Mutational analysis of a minibinder against a fibronectin type I domain-containing protein

The target, an abnormal cell migration protein 18-like fibronectin type I domain-containing protein from Tylenchomorpha, had the sequence: MESKIKTILTLITLFALIANIYGQGVCVHQGKEYRNGEEWTYRSFIMRCDVHHNYWQTKVVACVSLMGDRIPVGGQKSDRHGLWKCIQDPSGNTRLVQE

The starting design, a 94-residue minibinder, had the sequence: VVVDLDRVIPPTRGYPADFDEAAARREASRQIDAFLAQPGSRIVERRAVPEGEYVFADLRRADGIGALRVGVRATDPEKRARILDFFERRLRRQ

In silico complex, binder last:
């Protein structure tokens, strides 16, 4: 009984590892590969790679103002040039605006 | 004054087809259909784009705000050709 349970748990763990390796992916953005959780700058935006078991997705997590300040999505920051807002709609389309 | 410095390409999704091509095609179709079903301006770009091991479906609305990029990855060239044909048929006219 206990030996069979240990063997079953080992097989499940090994199968999960193998499935994770073969199902593990990278995001692709402009022909470059990024790992899960990796961030990179694209134009005025900071992108992030999210890898799931059956798909991956890129998303914008922040804007970068002209002064170089990181402004999280939904956030804003004032500087000597004005008020900068990082605005994202429900579809994930993101804009950096100055007011 | 509101100044848009950049317009960001929408989040891109990629689906693997090497293990289960039917599932990858279903998920990609679901994303395309959901985008097409949204109320909004006329779609002015719809194309299938092969890029390496991927075939992407790219759609964009006339207002410049709505856009979708969804890809299917297949290492097998015959699978990629089938996926390209599938996207071309699904994206052709409405």
């Amino acid at each position: 009984m206990e030996s069979k349970i240990k063997t079953i748990l080992t097989l499940i763990t090994l199968f999960a590892l193998i499935a994770n390796i073969y199902g593990q992916g990278v995001c692709v953005h402009q022909g470059k590969e990024y790992r899960n959780g990796e961030e990179w700058t694209y134009r005025s935006f900071i992108m992030r790679c999210d890898v799931h078991h059956n798909y991956w997705q890129t998303k914008v997590v922040a804007c970068v103002s002209l002064m170089g300040d990181r402004i999280p999505v939904g956030g804003q920051k004032s500087d000597r040039h004005g008020l900068w807002k990082c605005i994202q709609d429900p579809s994930g389309n993101t804009r950096l605006v100055q007011e | 004054v509101v100044v848009d410095l950049d317009r960001v390409i929408p989040p891109t999704r990629g689906y693997p087809a090497d293990f289960d091509e039917a599932a990858a095609r279903r998920e990609a179709s679901r994303q395309i259909d959901a985008f097409l079903a949204q109320p909004g301006s006329r779609i002015v770009e719809r194309r299938a784009v092969p890029e390496g091991e991927y075939v992407f479906a790219d759609l964009r609305r006339a207002d410049g705000i709505g856009a979708l990029r969804v890809g299917v990855r297949a290492t097998d060239p015959e699978k990629r050709a089938r996926i390209l044909d599938f996207f071309e048929r699904r994206l052709r006219r409405q």

The site lay mostly on target strands. A binder loop spanning V2 to P11 ran along target T94 to Q98 and also met target R43, S44, F45 and W84. The binder's first strand, including T12 to Y15, paired with target Y55 to T58, while binder Y54, on the third strand, rested against target V28 and W56. All structures and binding outcomes described here were computed, not measured.

The first variant combined R7->M, T12->D and A67->P. In the starting design, which served as the initial working design, R7 grazed target R43, F45 and T94, T12 lay against target W56 and hydrogen-bonded through its backbone to target T58, and A67 brushed target N93. Binding-wise, the variant was predicted to be greatly impaired. It could not be placed reliably on the target. A charge beside tryptophan or a proline in the fourth strand might have been responsible, but the mutations were not separated.

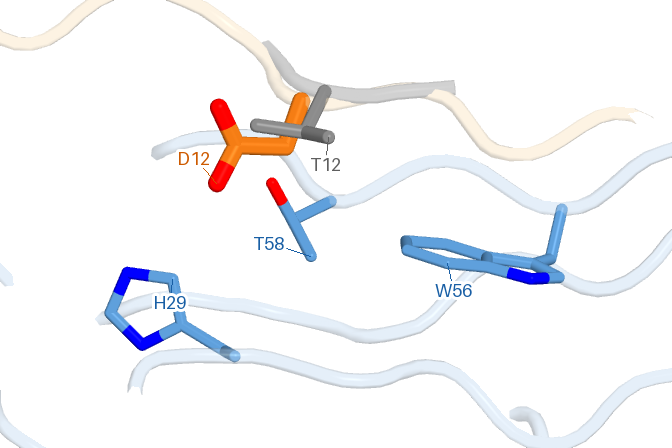
T12->D with target H29, W56 and T58, showing the old side chain in gray, the new in orange and the target in blue. Each close-up shows one of several predicted models, with close polar atoms joined by dashes; some don't hold up in repeat predictions, and the text doesn't count them.

G14->K added a long, positive side chain where the first strand made a backbone hydrogen bond with target W56. With this mutation, predicted affinity fell sharply. No dependable binding arrangement emerged, perhaps because a side chain here crowded the paired strands.

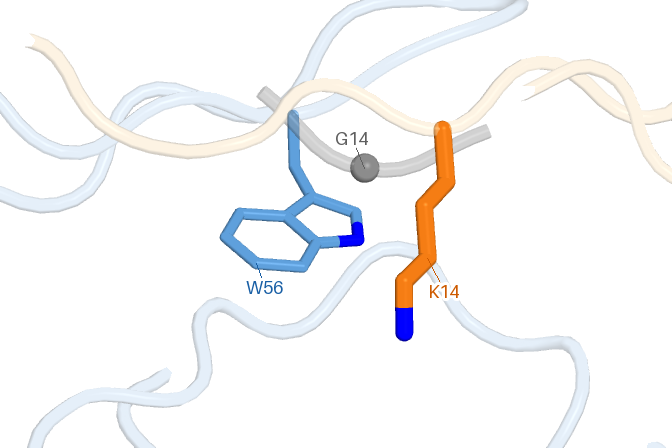
G14->K beside target W56.

Y54->I replaced the tyrosine that contacted target V28 and both packed against and hydrogen-bonded to target W56. By the model's reckoning, this variant was a much weaker binder than the working design. Its position on the target was uncertain. Isoleucine is hydrophobic but lacks the ring and hydroxyl, suggesting that hydrophobicity alone was insufficient.

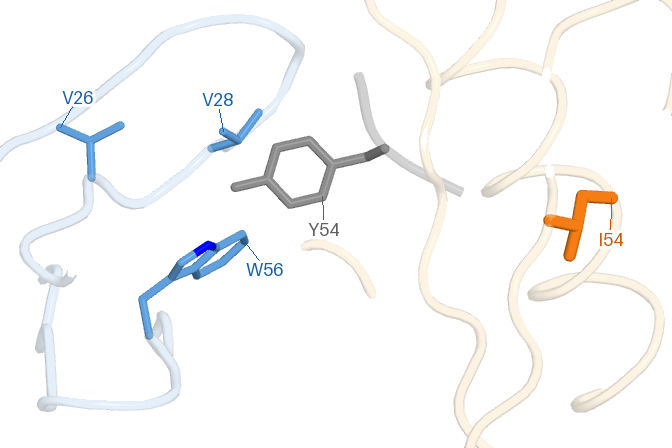
Y54->I laid onto the earlier design's pose, with target V26, V28 and W56.

Y54->V put a smaller branched residue at the same contact with target V28 and W56. Modelled binding was severely impaired, and the complex was again poorly defined. Valine probably could not span the space that tyrosine had filled.

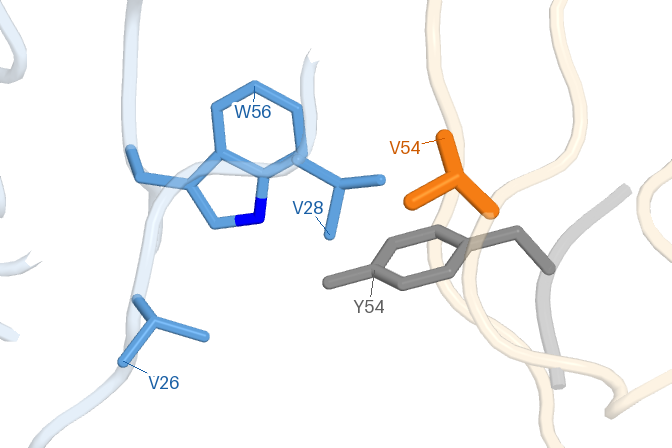
Y54->V superposed on the earlier design's pose, with target V26, V28 and W56.

Y15->W enlarged the first-strand aromatic residue that leaned on target Y55. Computed affinity dropped steeply, and no trustworthy contacts could be assigned. Aromatic character was apparently not enough, and the larger indole may have fitted poorly.

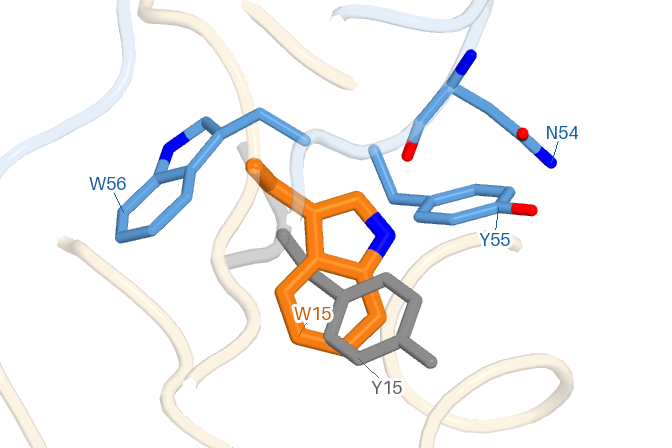
Y15->W with target N54, Y55 and W56.

Y15->N exchanged the same ring against target Y55 for a short amide. The model rated this variant far weaker than the working design and found no secure placement for it. Asparagine presumably offered too little packing surface.

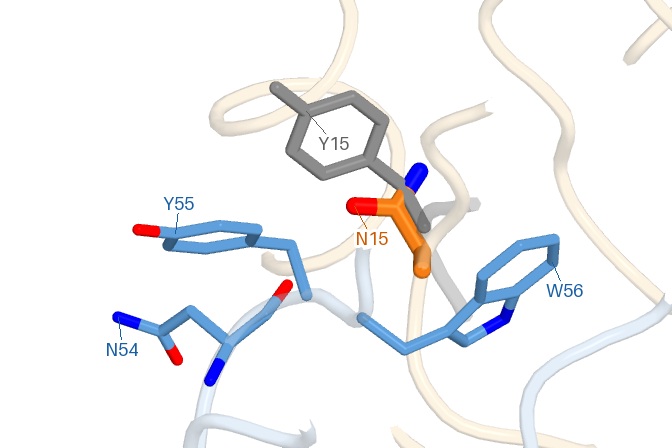
Y15->N near target N54, Y55 and W56.

Y54->K substituted a flexible, charged chain for the ring against target V28 and W56. Binding was predicted to be heavily impaired, with no settled geometry. Lysine has length but no flat face, and its charge probably suited this largely nonpolar patch poorly.

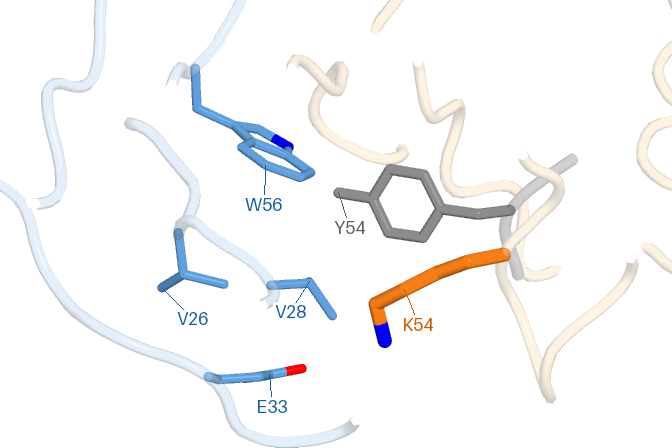
Y54->K with target V26, V28, E33 and W56.

G14->E placed an acidic residue at the backbone pairing with target W56. Expected affinity fell a long way, and the interface was left unresolved. Since opposite charges had fared alike, the likelier problem was side-chain bulk or the loss of glycine's conformational freedom.

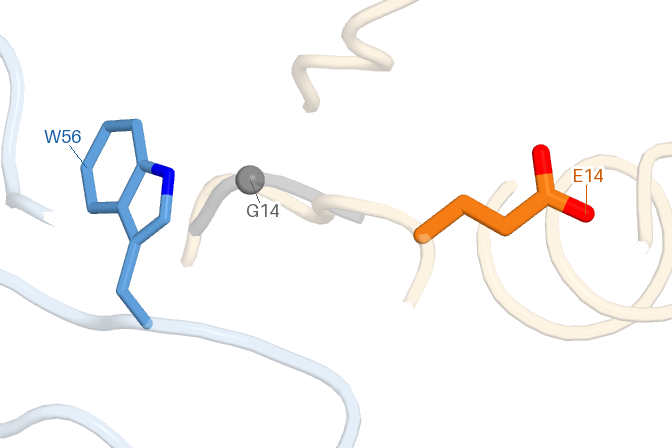
G14->E laid onto the earlier design's pose, beside target W56.

D4->F, T12->Q and R13->F were introduced together. D4 had formed a salt bridge with target R95, T12 had engaged target W56 and T58, and R13 had lain across target Y55 and Q57, hydrogen-bonding to the latter. By the model's reckoning, the variant was weaker than the working design. Its contacts were uncertain. Phenylalanine can supply neither a salt bridge nor a side-chain hydrogen bond, although no single mutation could be blamed.

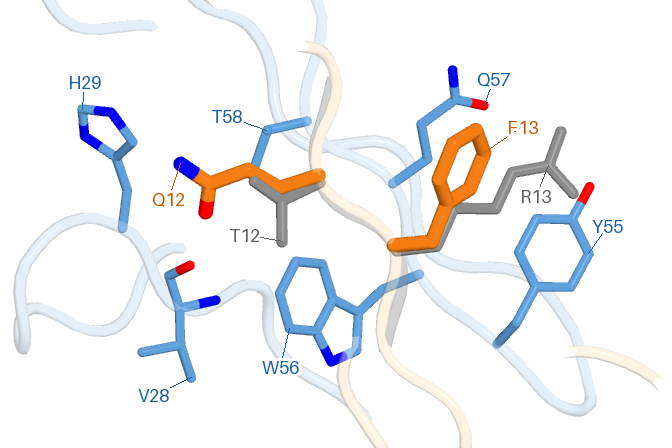
T12->Q and R13->F with target V28, H29 and Y55 to T58.

The next variant carried D6->P, P11->R and G14->L. D6 had touched target F45, formed a salt bridge with target R43 and hydrogen-bonded to target S44; P11 had met target K59 and G92; and G14 had paired with target W56. Predicted binding was greatly impaired, and no credible complex formed. Replacing G14 might have sufficed, given the earlier results, but the loop mutations could also have contributed.

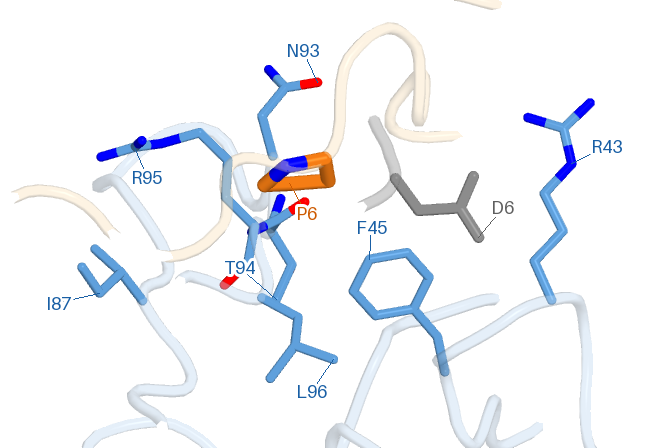
D6->P superposed on the earlier design's pose, with target residues including R43, F45 and T94.

Another variant joined V2->I, V8->P and Q31->R. V2 had contacted target V97, while V8 had packed against target F45 and T94 and made a backbone hydrogen bond with the latter. Q31, in the first helix, had no consistent target contact. With these mutations, predicted affinity rose, and all three entered the working design. I2 reached target E99 as well as V97, P8 lay against target R95, and binder I9 took over the backbone bond to target T94. Proline may have stiffened the loop in a useful shape, but its contribution was not isolated.

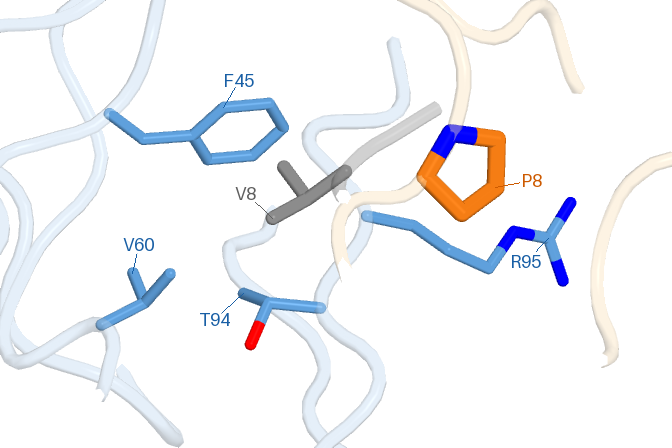
V8->P with target F45, V60, T94 and R95.

R7->Y altered a loop residue whose backbone now hydrogen-bonded to target R43. The model judged this variant a much weaker binder than the new working design. The bond nevertheless persisted, and binder I9 gained contact with target V60, so the contacts did not explain the loss.

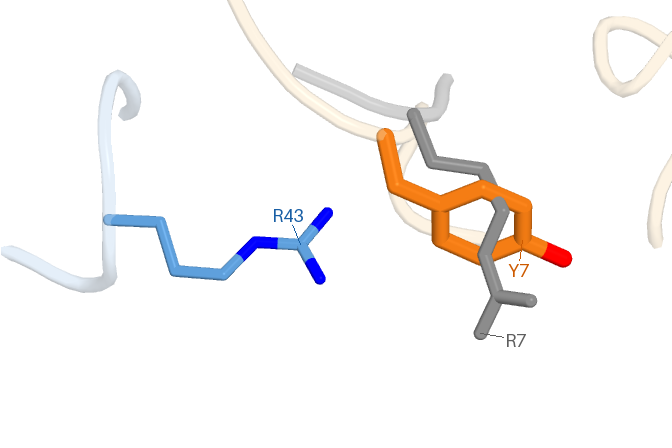
R7->Y beside target R43.

R7->W put a larger ring at the same backbone contact with target R43. Binding-wise, the variant was predicted to be impaired. The bond again survived, leaving the cause unclear, although both results suggested that this position preferred arginine to an aromatic residue.

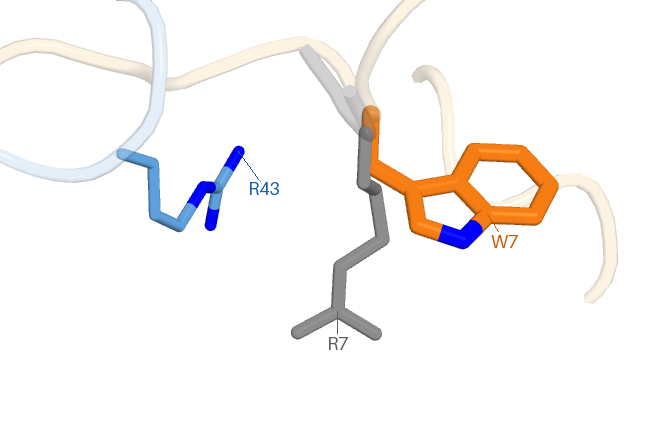
R7->W beside target R43.

G66->N added an amide to a loop position that had only skimmed target N93. Computed affinity rose, and the mutation was carried forward. N66 made just glancing contact with target D89 and N93. An amide plausibly suited these polar neighbours, but such faint contacts did not establish the reason.

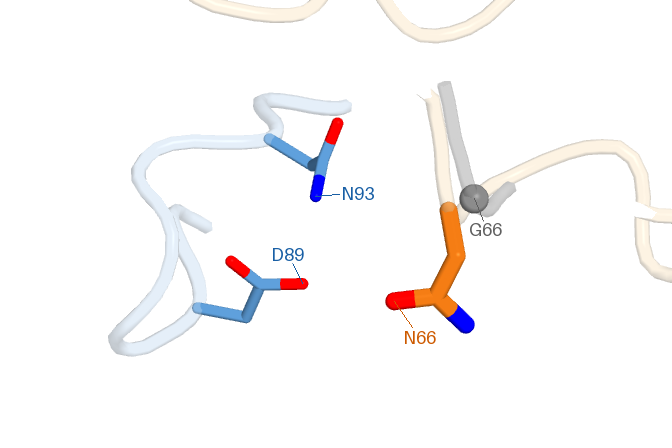
G66->N with target D89 and N93.

P8->Q replaced the proline resting on target R95. In the model, this variant bound more weakly than the working design. Q8 only grazed target N93 and T94, and backbone hydrogen bonds were lost from binder V3, I9 and T12 to target Q98, T94 and T58, respectively. These scattered losses suggested that proline helped to align the whole segment.

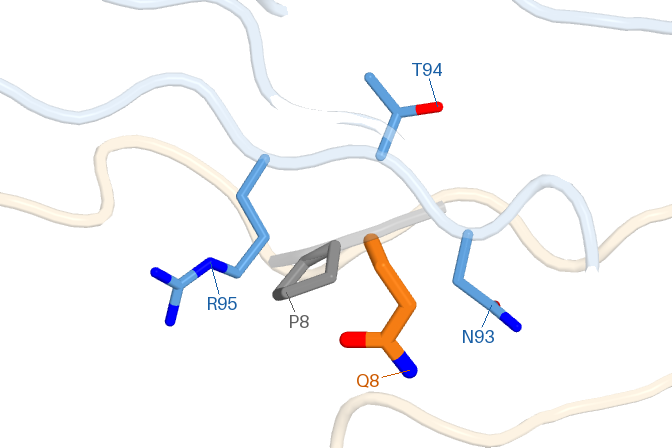
P8->Q with target N93, T94 and R95.

I65->R introduced a positive charge at a loop residue packed against target R95. Predicted binding was impaired. R65 kept the packing but brought like charges close together. Repulsion probably outweighed the contacts gained elsewhere, including a salt bridge between binder D6 and target R43.

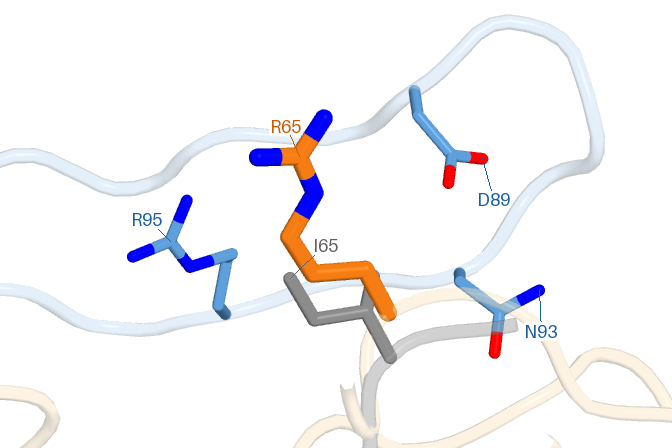
I65->R with target D89, N93 and R95.

Y15->V swapped the ring against target Y55 for a small, strand-favouring side chain. Modelled affinity fell sharply, and the binder could not be positioned with confidence. Together with the tryptophan and asparagine results, this pointed to a need for tyrosine's particular size and shape.

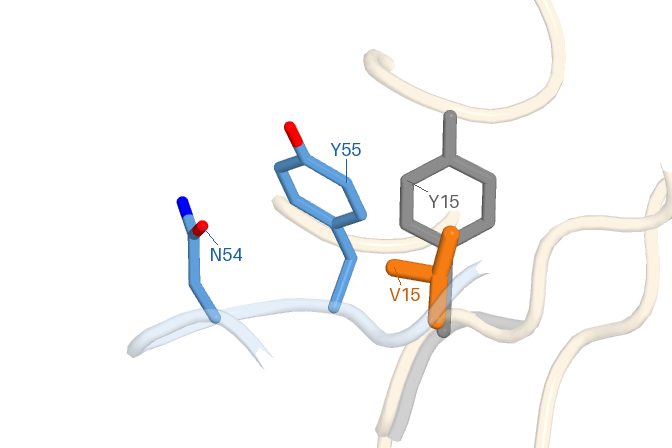
Y15->V with target N54 and Y55.

R13->K conserved the charge of the residue lying across target Y55 and Q57. By the model's reckoning, the variant was far weaker than the working design. K13 still touched target Y55 and hydrogen-bonded to target Q57, but no longer packed against the latter. Arginine's broad guanidinium group thus seemed to offer something beyond charge.

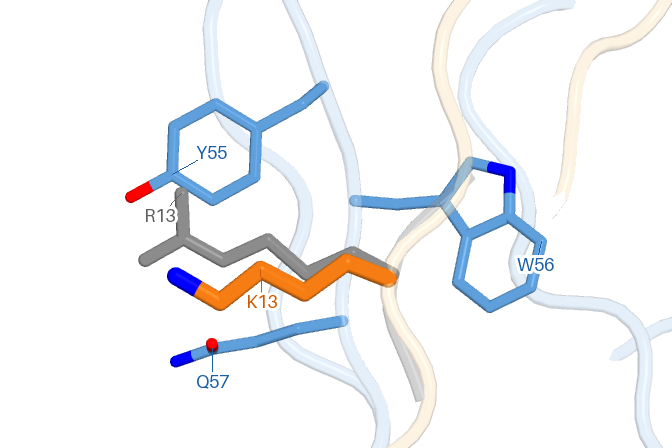
R13->K with target Y55, W56 and Q57.

I9->P changed the loop residue that sat against target Y42, F45 and M47 and made the backbone bond to target T94. Predicted binding was improved, and the mutation was kept. P9 gave up that bond but retained the hydrophobic contacts and added target V60. Binder P8 shifted from target R95 to F45 and T94, and the backbone of binder R7 regained its bond to target R43. Meanwhile, binder L5 lost its packing against target L96, and binder T12 lost a hydrogen bond to target T58. Consecutive prolines may have seated a stiffer loop on the hydrophobic patch well enough to offset these losses.

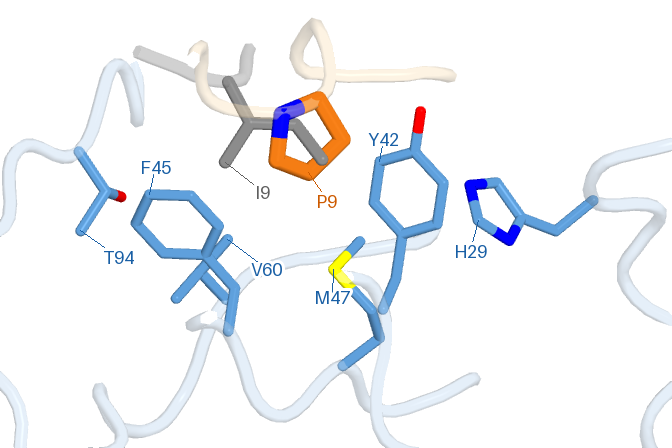
I9->P with target H29, Y42, F45, M47, V60 and T94.

The best design overall carried V2->I, V8->P, I9->P, Q31->R and G66->N. It was predicted to bind far better than the starting design, through a confidently modelled interface.

Its sequence was: VIVDLDRPPPPTRGYPADFDEAAARREASRRIDAFLAQPGSRIVERRAVPEGEYVFADLRRADGINALRVGVRATDPEKRARILDFFERRLRRQ

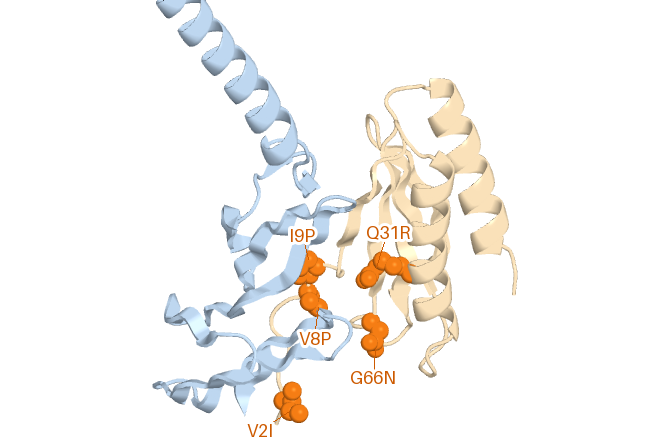
The whole final complex, with the target in pale blue, the binder in pale orange and side chains differing from the start as orange spheres.

Taken together, the predictions favoured a binder that paired a strand with target W56 to T58 and laid a proline-rich loop across the nearby hydrophobic surface. In the strand, they favoured arginine at binder position 13 against target Y55 and Q57, glycine at 14, and tyrosine at 15 against target Y55, supported by tyrosine at 54 against target V28 and W56. In the loop, they favoured prolines at 8 and 9, covering target Y42, F45, M47, V60 and T94. Uncharged I65 suited target R95, and polar N66 ultimately hydrogen-bonded to target N93. Binder I2, D4, L5, D6 and T12 also contacted target V97, R95, W84, S44 and W56, respectively, though none was tested alone. The predictions argued against adding a side chain at binder position 14, replacing either interface tyrosine, or introducing lysine at 13, an aromatic residue at 7, glutamine at 8 or a positive charge at 65 beside target R95.